A nanobody against a DUF1488 domain-containing protein

The target was a DUF1488 domain-containing protein from Hyphomicrobiales.

Target sequence: MTIQFPNESRYYDAALHAVRFPGHDGAMDAPFFVDEDALKQIQPGTGSDEAGLLDAFDLSREKIHTAAARV

Starting nanobody, numbered sequentially along the chain: QVQLQESGGGLVQAGGSLRLSCAASGSISSAYGVTWYRQAPGKQREWVATMYRSGNINYASSVEGRFTLSRDNAKNTVYLQMNSLKPEDTAVYYCNLKGGSDEYWGQGTQVTVSS

In silico complex, binder last:
Amino acid sequence: MTIQFPNESRYYDAALHAVRFPGHDGAMDAPFFVDEDALKQIQPGTGSDEAGLLDAFDLSREKIHTAAARV
Amino acid sequence: QVQLQESGGGLVQAGGSLRLSCAASGSISSAYGVTWYRQAPGKQREWVATMYRSGNINYASSVEGRFTLSRDNAKNTVYLQMNSLKPEDTAVYYCNLKGGSDEYWGQGTQVTVSS
Repeated sequence: MTIQFPNESRYYDAALHAVRFPGHDGAMDAPFFVDEDALKQIQPGTGSDEAGLLDAFDLSREKIHTAAARV
Repeated sequence: QVQLQESGGGLVQAGGSLRLSCAASGSISSAYGVTWYRQAPGKQREWVATMYRSGNINYASSVEGRFTLSRDNAKNTVYLQMNSLKPEDTAVYYCNLKGGSDEYWGQGTQVTVSS
């Protein structure tokens, strides 16, 4: 079973200080999260506020989806 | 498809200024980010600054306060204003544009800062 990310929406989760994004396994959606530490490893200079995390996610979306699909 | 062309590099004395340009063959307003990198001989490529689609701009600590990114959407061009240049800023500077899964690089422009 392969997780795909056809829905490119994303959302800042304040409780987790992370970006939430949907994945899909062919039948249903599942939530995925990428936090500040992970984003900073992928995108140097990631801002620590909500806008910074969302900007970094949008710039690095492909890498994040690839990493998440392996789990 | 987008092609990128860097220009504005050259030889300058320490303390001097240069403005680099990254001209795109297509619109840059929809790109997720425009990034400058630099690479000195024998070193790994170093991130310098990124301008995001949101309008936010982040700089590496080594250049913050001295370098300024800006863009002109009508000309599809991003500028890197480099002030108070130091010999350690000597490198080939590369422009990178990223729109989702698509990534584009320029050929690089040499900046040499003499003491």

None of these binders was made or tested; every structure and binding effect is a prediction.

The first mutant carried Tyr52→Lys in the binder's CDR2, and its interface was predicted to bind worse. Tyrosine had rested against the target's helical residues Asp55 and Leu59. With lysine, the complex could not be placed reliably, suggesting that a charge suited to Asp55 was no substitute for the ring.

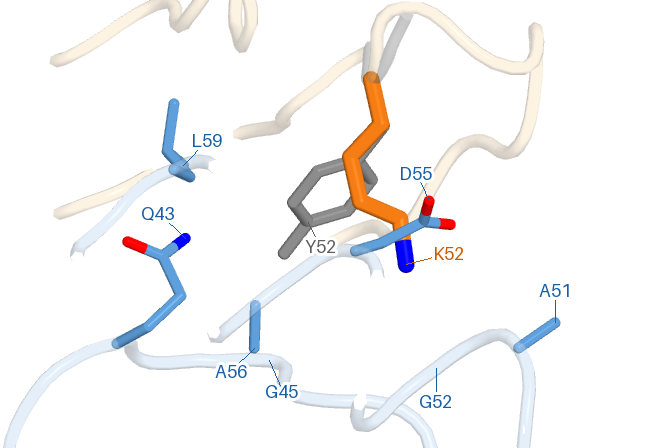
Tyr52→Lys laid onto the earlier pose near target Asp55 and Leu59, with the old side chain gray, the new one orange and target residues blue. Only one of the repeated predictions is pictured each time, with dashes for its possible hydrogen bonds; some don't hold up in repeat predictions, and the text doesn't count them.

Ser101→Gly in CDR3, compared with the starting design, produced tighter predicted binding. Serine had only grazed target Glu62, whereas glycine hydrogen-bonded to it through the backbone, and binder Lys98 gained a hydrogen bond to target Ser60. Glycine's flexibility may have let the loop settle. This mutant became the incumbent, the best design so far.

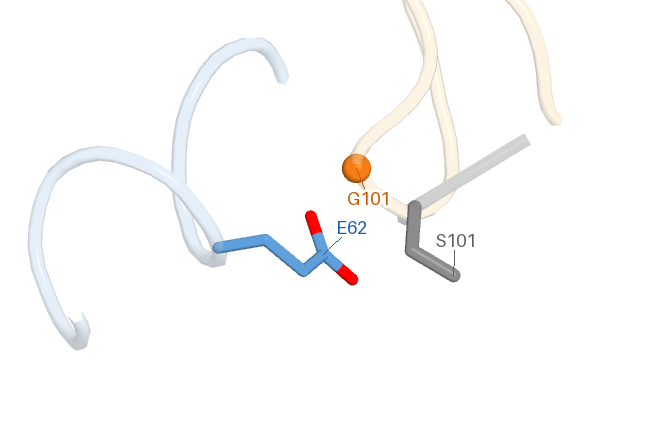
Ser101→Gly with target Glu62.

Predicted binding by the Gly33→Ala mutant, altered in CDR1, trailed far behind the incumbent's. Glycine had lain just within reach of target Leu59, and one added methyl group left the binding arrangement uncertain. Perhaps there was no room, or the loop needed a backbone shape that favors glycine.

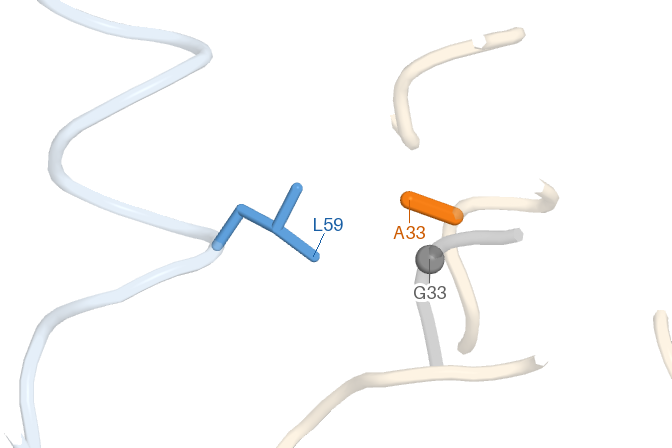
Gly33→Ala with target Leu59.

With Gly101→Tyr, the binder was expected to hold the target more loosely. The ring lay against target Arg61, Glu62 and His65, hydrogen-bonding to the last, and binder Tyr32 gained contacts too. But the backbone bond to Glu62 and the Lys98 bond to Ser60 disappeared. More contact did not mean a better design.

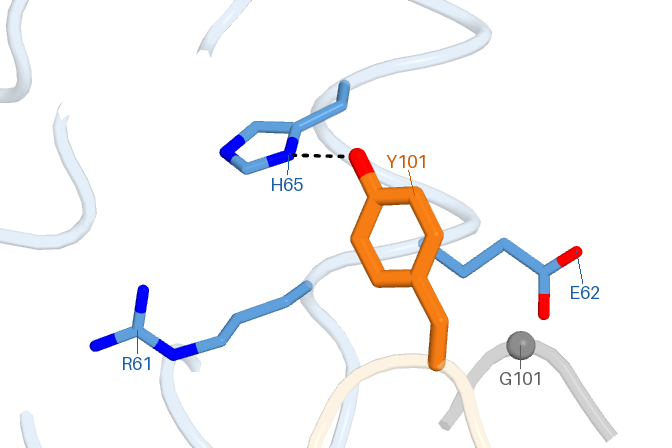
Gly101→Tyr with target Arg61, Glu62 and His65.

What Arg53→Phe in CDR2 produced was tighter predicted binding. Arginine had hydrogen-bonded to the backbone of target Asp58, but had also put a positive charge near target Arg61. Phenylalanine sat against Asp58 and Leu59. Relief from repulsion and nonpolar contact with the leucine plausibly outweighed losing that bond and the one from Lys98 to Ser60. The new incumbent carried Phe53 and Gly101.

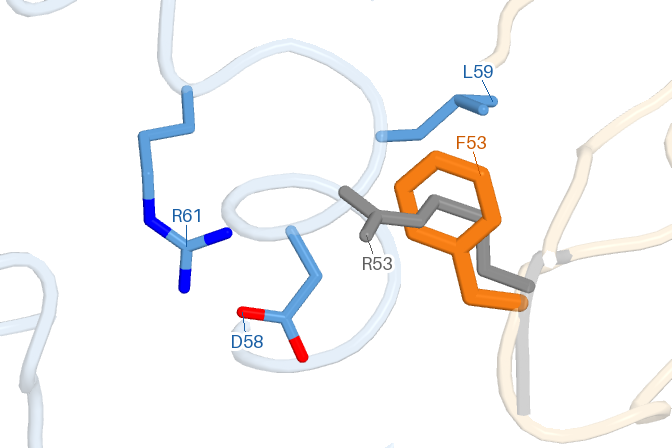
Arg53→Phe with target Asp58, Leu59 and Arg61.

For the Tyr52→Leu mutant, the modelled interface bound far worse. In the incumbent, tyrosine covered target Asp55, Ala56 and Leu59; leucine yielded no dependable complex. Being hydrophobic was apparently not enough here.

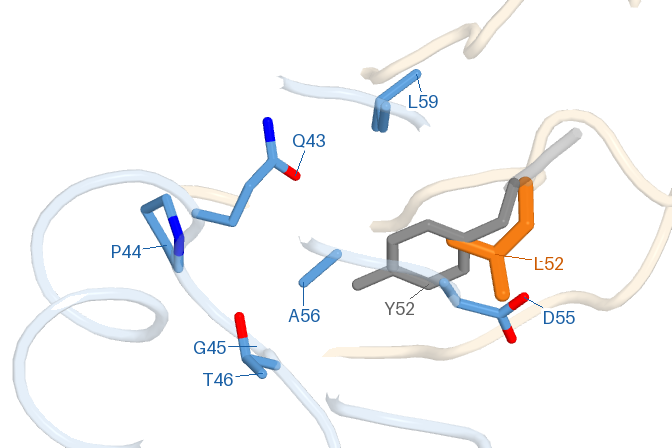
Tyr52→Leu laid onto the earlier pose near target Asp55, Ala56 and Leu59.

Phe53→Ser, set against the incumbent, gave looser predicted binding. Serine only brushed target Asp58 and no longer reached Leu59, while binder Tyr52 lost contact with target Ala56. A new hydrogen bond from binder Lys98 to target Gln43 apparently could not make up for the missing surface.

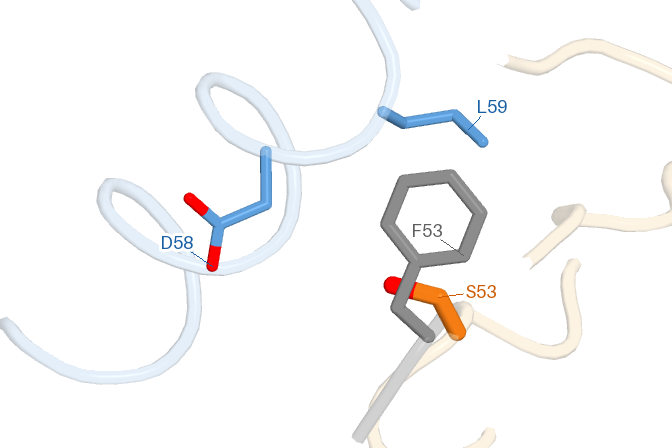
Phe53→Ser with target Asp58 and Leu59.

Computed binding by the Tyr52→Thr mutant fell far short of the incumbent's, and its position on the target was uncertain. Threonine has a hydroxyl, but its short, branched side chain probably could not span target Asp55, Ala56 and Leu59 as the ring had.

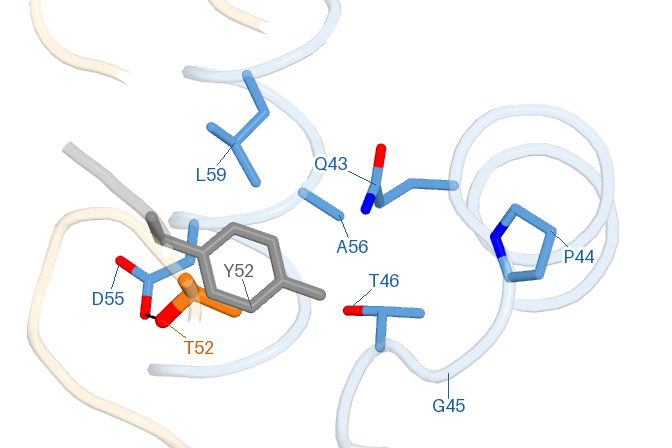
Tyr52→Thr with the target's Gln43–Thr46 loop, Asp55, Ala56 and Leu59.

With Tyr52→Ser, the nanobody was predicted to bind far more loosely. Again no trustworthy arrangement emerged. Smaller still than threonine, serine would presumably leave the same stretch of target helix uncovered.

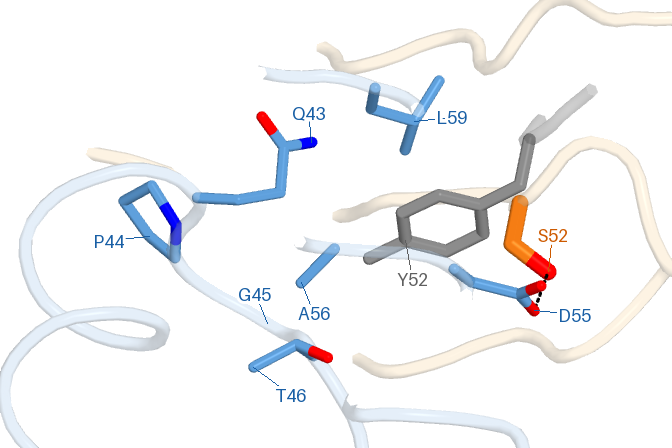
Tyr52→Ser with the target's Gln43–Thr46 loop, Asp55, Ala56 and Leu59.

What Gly33→Phe brought was much weaker predicted binding. A ring might have enlarged glycine's marginal contact with target Leu59, but the complex was left unresolved. As with alanine, crowding or a disturbed CDR1 backbone could account for it.

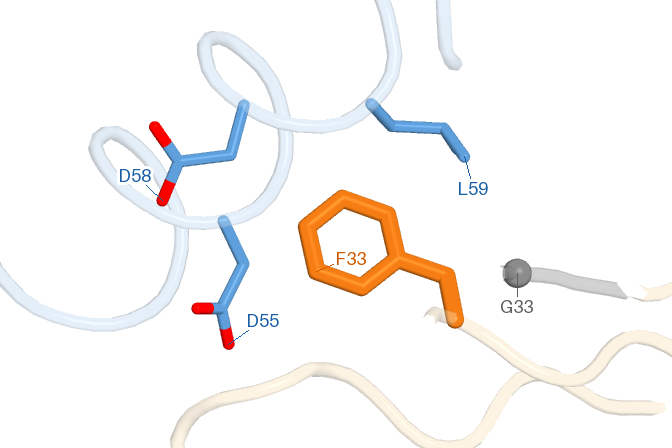
Gly33→Phe with target Asp55, Asp58 and Leu59.

For the Asn56→Tyr mutant, changed in CDR2, the interface was expected to bind far worse. Asparagine had hydrogen-bonded to target Asp55, which tyrosine scarcely reached. A short amide seemed well placed to donate to that carboxylate, while the longer ring offered no equivalent bond.

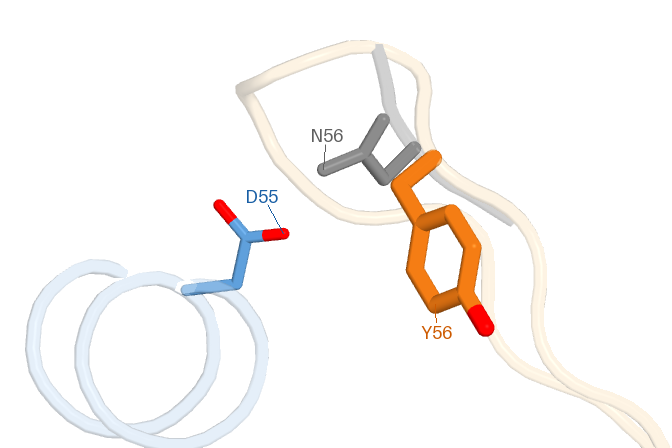
Asn56→Tyr with target Asp55.

Phe53→Asn, relative to the incumbent, produced looser modelled binding. Asparagine made only glancing contact with target Asp58 and Leu59, although the bond from binder Lys98 to target Ser60 returned. Since neutral serine and asparagine both fell short, phenylalanine's advantage probably involved its broad nonpolar face, beyond simply removing arginine's charge.

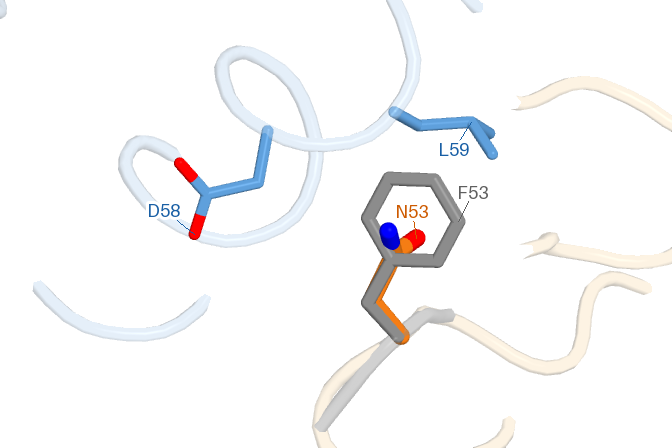
Phe53→Asn with target Asp58 and Leu59.

Predicted binding by the Tyr52→Met mutant lagged far behind the incumbent's. Methionine is long, pliable and nonpolar, yet it gave no credible complex in place of tyrosine's fit against target Asp55, Ala56 and Leu59. The site seemed to need the flat ring, its hydroxyl or both; these replacements could not distinguish which.

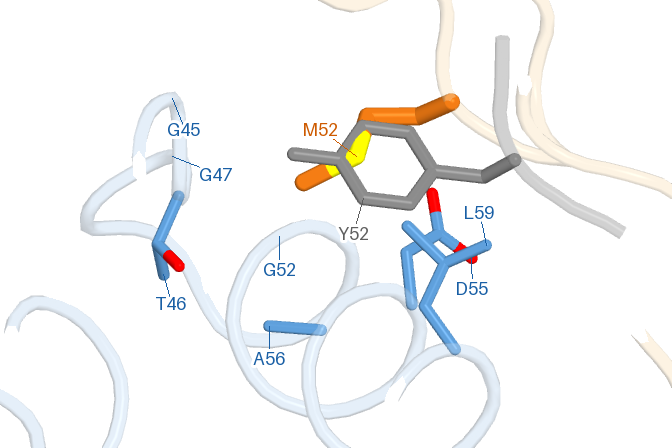
Tyr52→Met with target Gly45, Asp55, Ala56 and Leu59.

With Gly33→Leu, the binder was computed to hold the target far more loosely. Where glycine had skimmed target Leu59, leucine left the docking in doubt. Small, aromatic and branched side chains had now all fared badly, implying that this position was best without one.

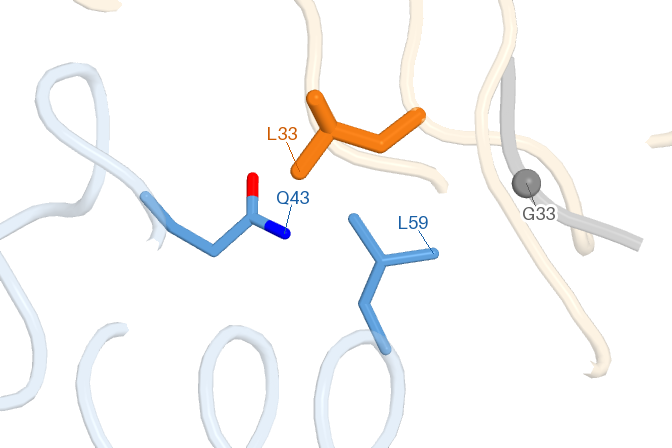
Gly33→Leu with target Gln43 and Leu59.

What Gly101→His produced was essentially unaltered predicted binding. In this incumbent, glycine made only faint contact with target Glu62. Histidine leaned against that glutamate and hydrogen-bonded to it, and the contacts did not explain why this brought no gain. Glycine stayed, although it was evidently not the only acceptable residue.

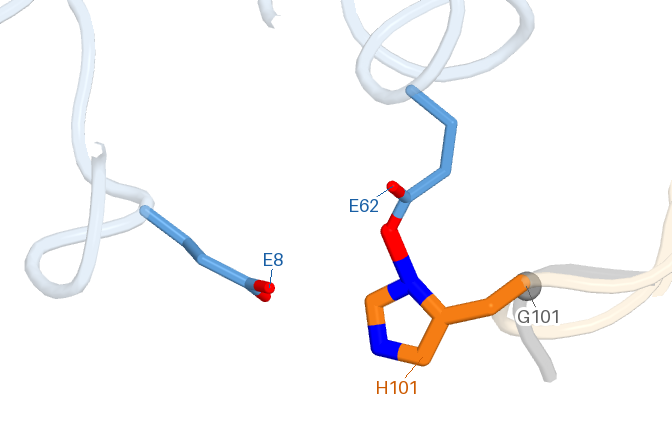
Gly101→His with target Glu8 and Glu62.

For the Ser54→Ala mutant in CDR2, the predicted interface bound far worse. Serine had hydrogen-bonded to target Asp55, and without its hydroxyl the complex could not be reliably modelled. Because little else changed chemically, this pointed to that bond as an anchor.

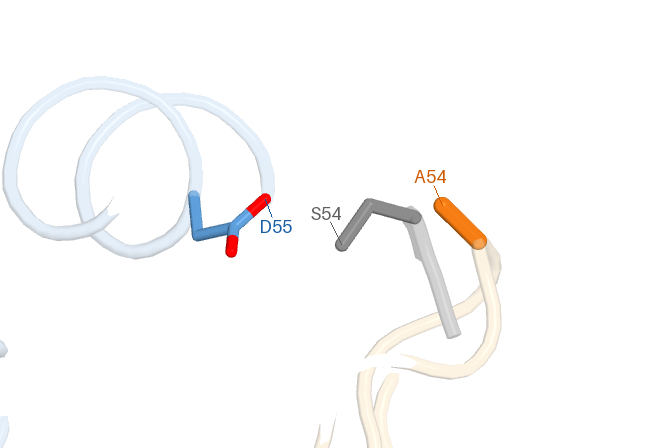
Ser54→Ala laid onto the earlier pose beside target Asp55.

Lys98→Glu in CDR3, compared with the incumbent, gave tighter predicted binding. Lysine had rested on target Leu59 and, in the starting design, had sat near the like charge of target Lys63. Glutamate kept the leucine contact, formed a salt bridge with Lys63 and hydrogen-bonded to Gln43. Binder Glu103 also gained a salt bridge with Lys63. Reversing the charge probably turned an unfavorable neighbor into a partner, and the replacement was kept.

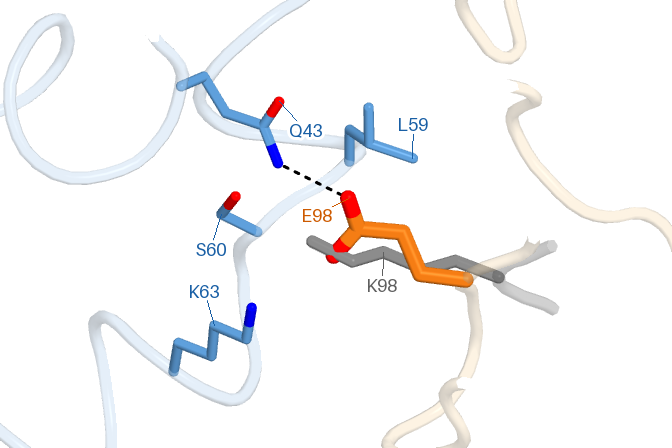
Lys98→Glu with target Gln43, Leu59, Ser60 and Lys63.

That mutant was the best overall, combining Arg53→Phe, Lys98→Glu and Ser101→Gly. It was predicted to bind far better than the starting nanobody, with a confidently modelled interface.

Final sequence: QVQLQESGGGLVQAGGSLRLSCAASGSISSAYGVTWYRQAPGKQREWVATMYFSGNINYASSVEGRFTLSRDNAKNTVYLQMNSLKPEDTAVYYCNLEGGGDEYWGQGTQVTVSS

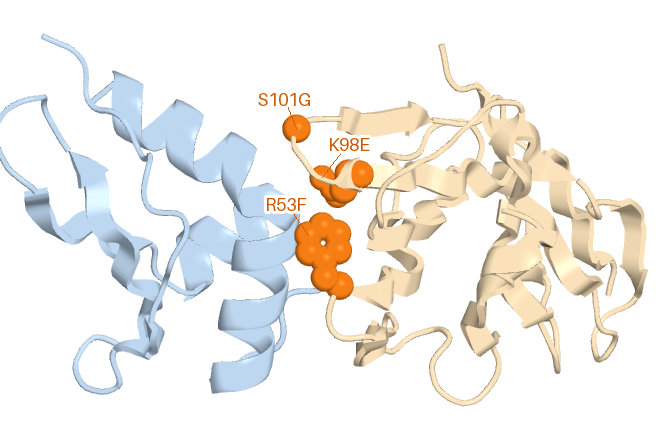
The final complex, with the target pale blue, the binder pale orange and side chains that differ from the start as orange spheres.

So what did this target want? The predictions favored aromatic cover for the helical patch around its Leu59, supplied by binder Tyr52 and Phe53, and short hydrogen-bond donors for its Asp55, supplied by Ser54 and Asn56. They favored an acid at binder position 98, joining Glu103 in pairing with target Lys63. In the final model, the target's loop was held by framework Trp47 against Pro44 and Gly45, and by hydrogen bonds from Tyr52 and Asn58 to the Gly45 backbone, though Trp47, Asn58 and Glu103 were never varied.

Glycine was preferred at binder position 33, and glycine or histidine over tyrosine at 101. The predictions argued against adding a side chain at 33, replacing Tyr52 with a nonaromatic residue, putting a small polar residue at 53, giving up either bond to Asp55, or placing positive charge near the target's Arg61 and Lys63.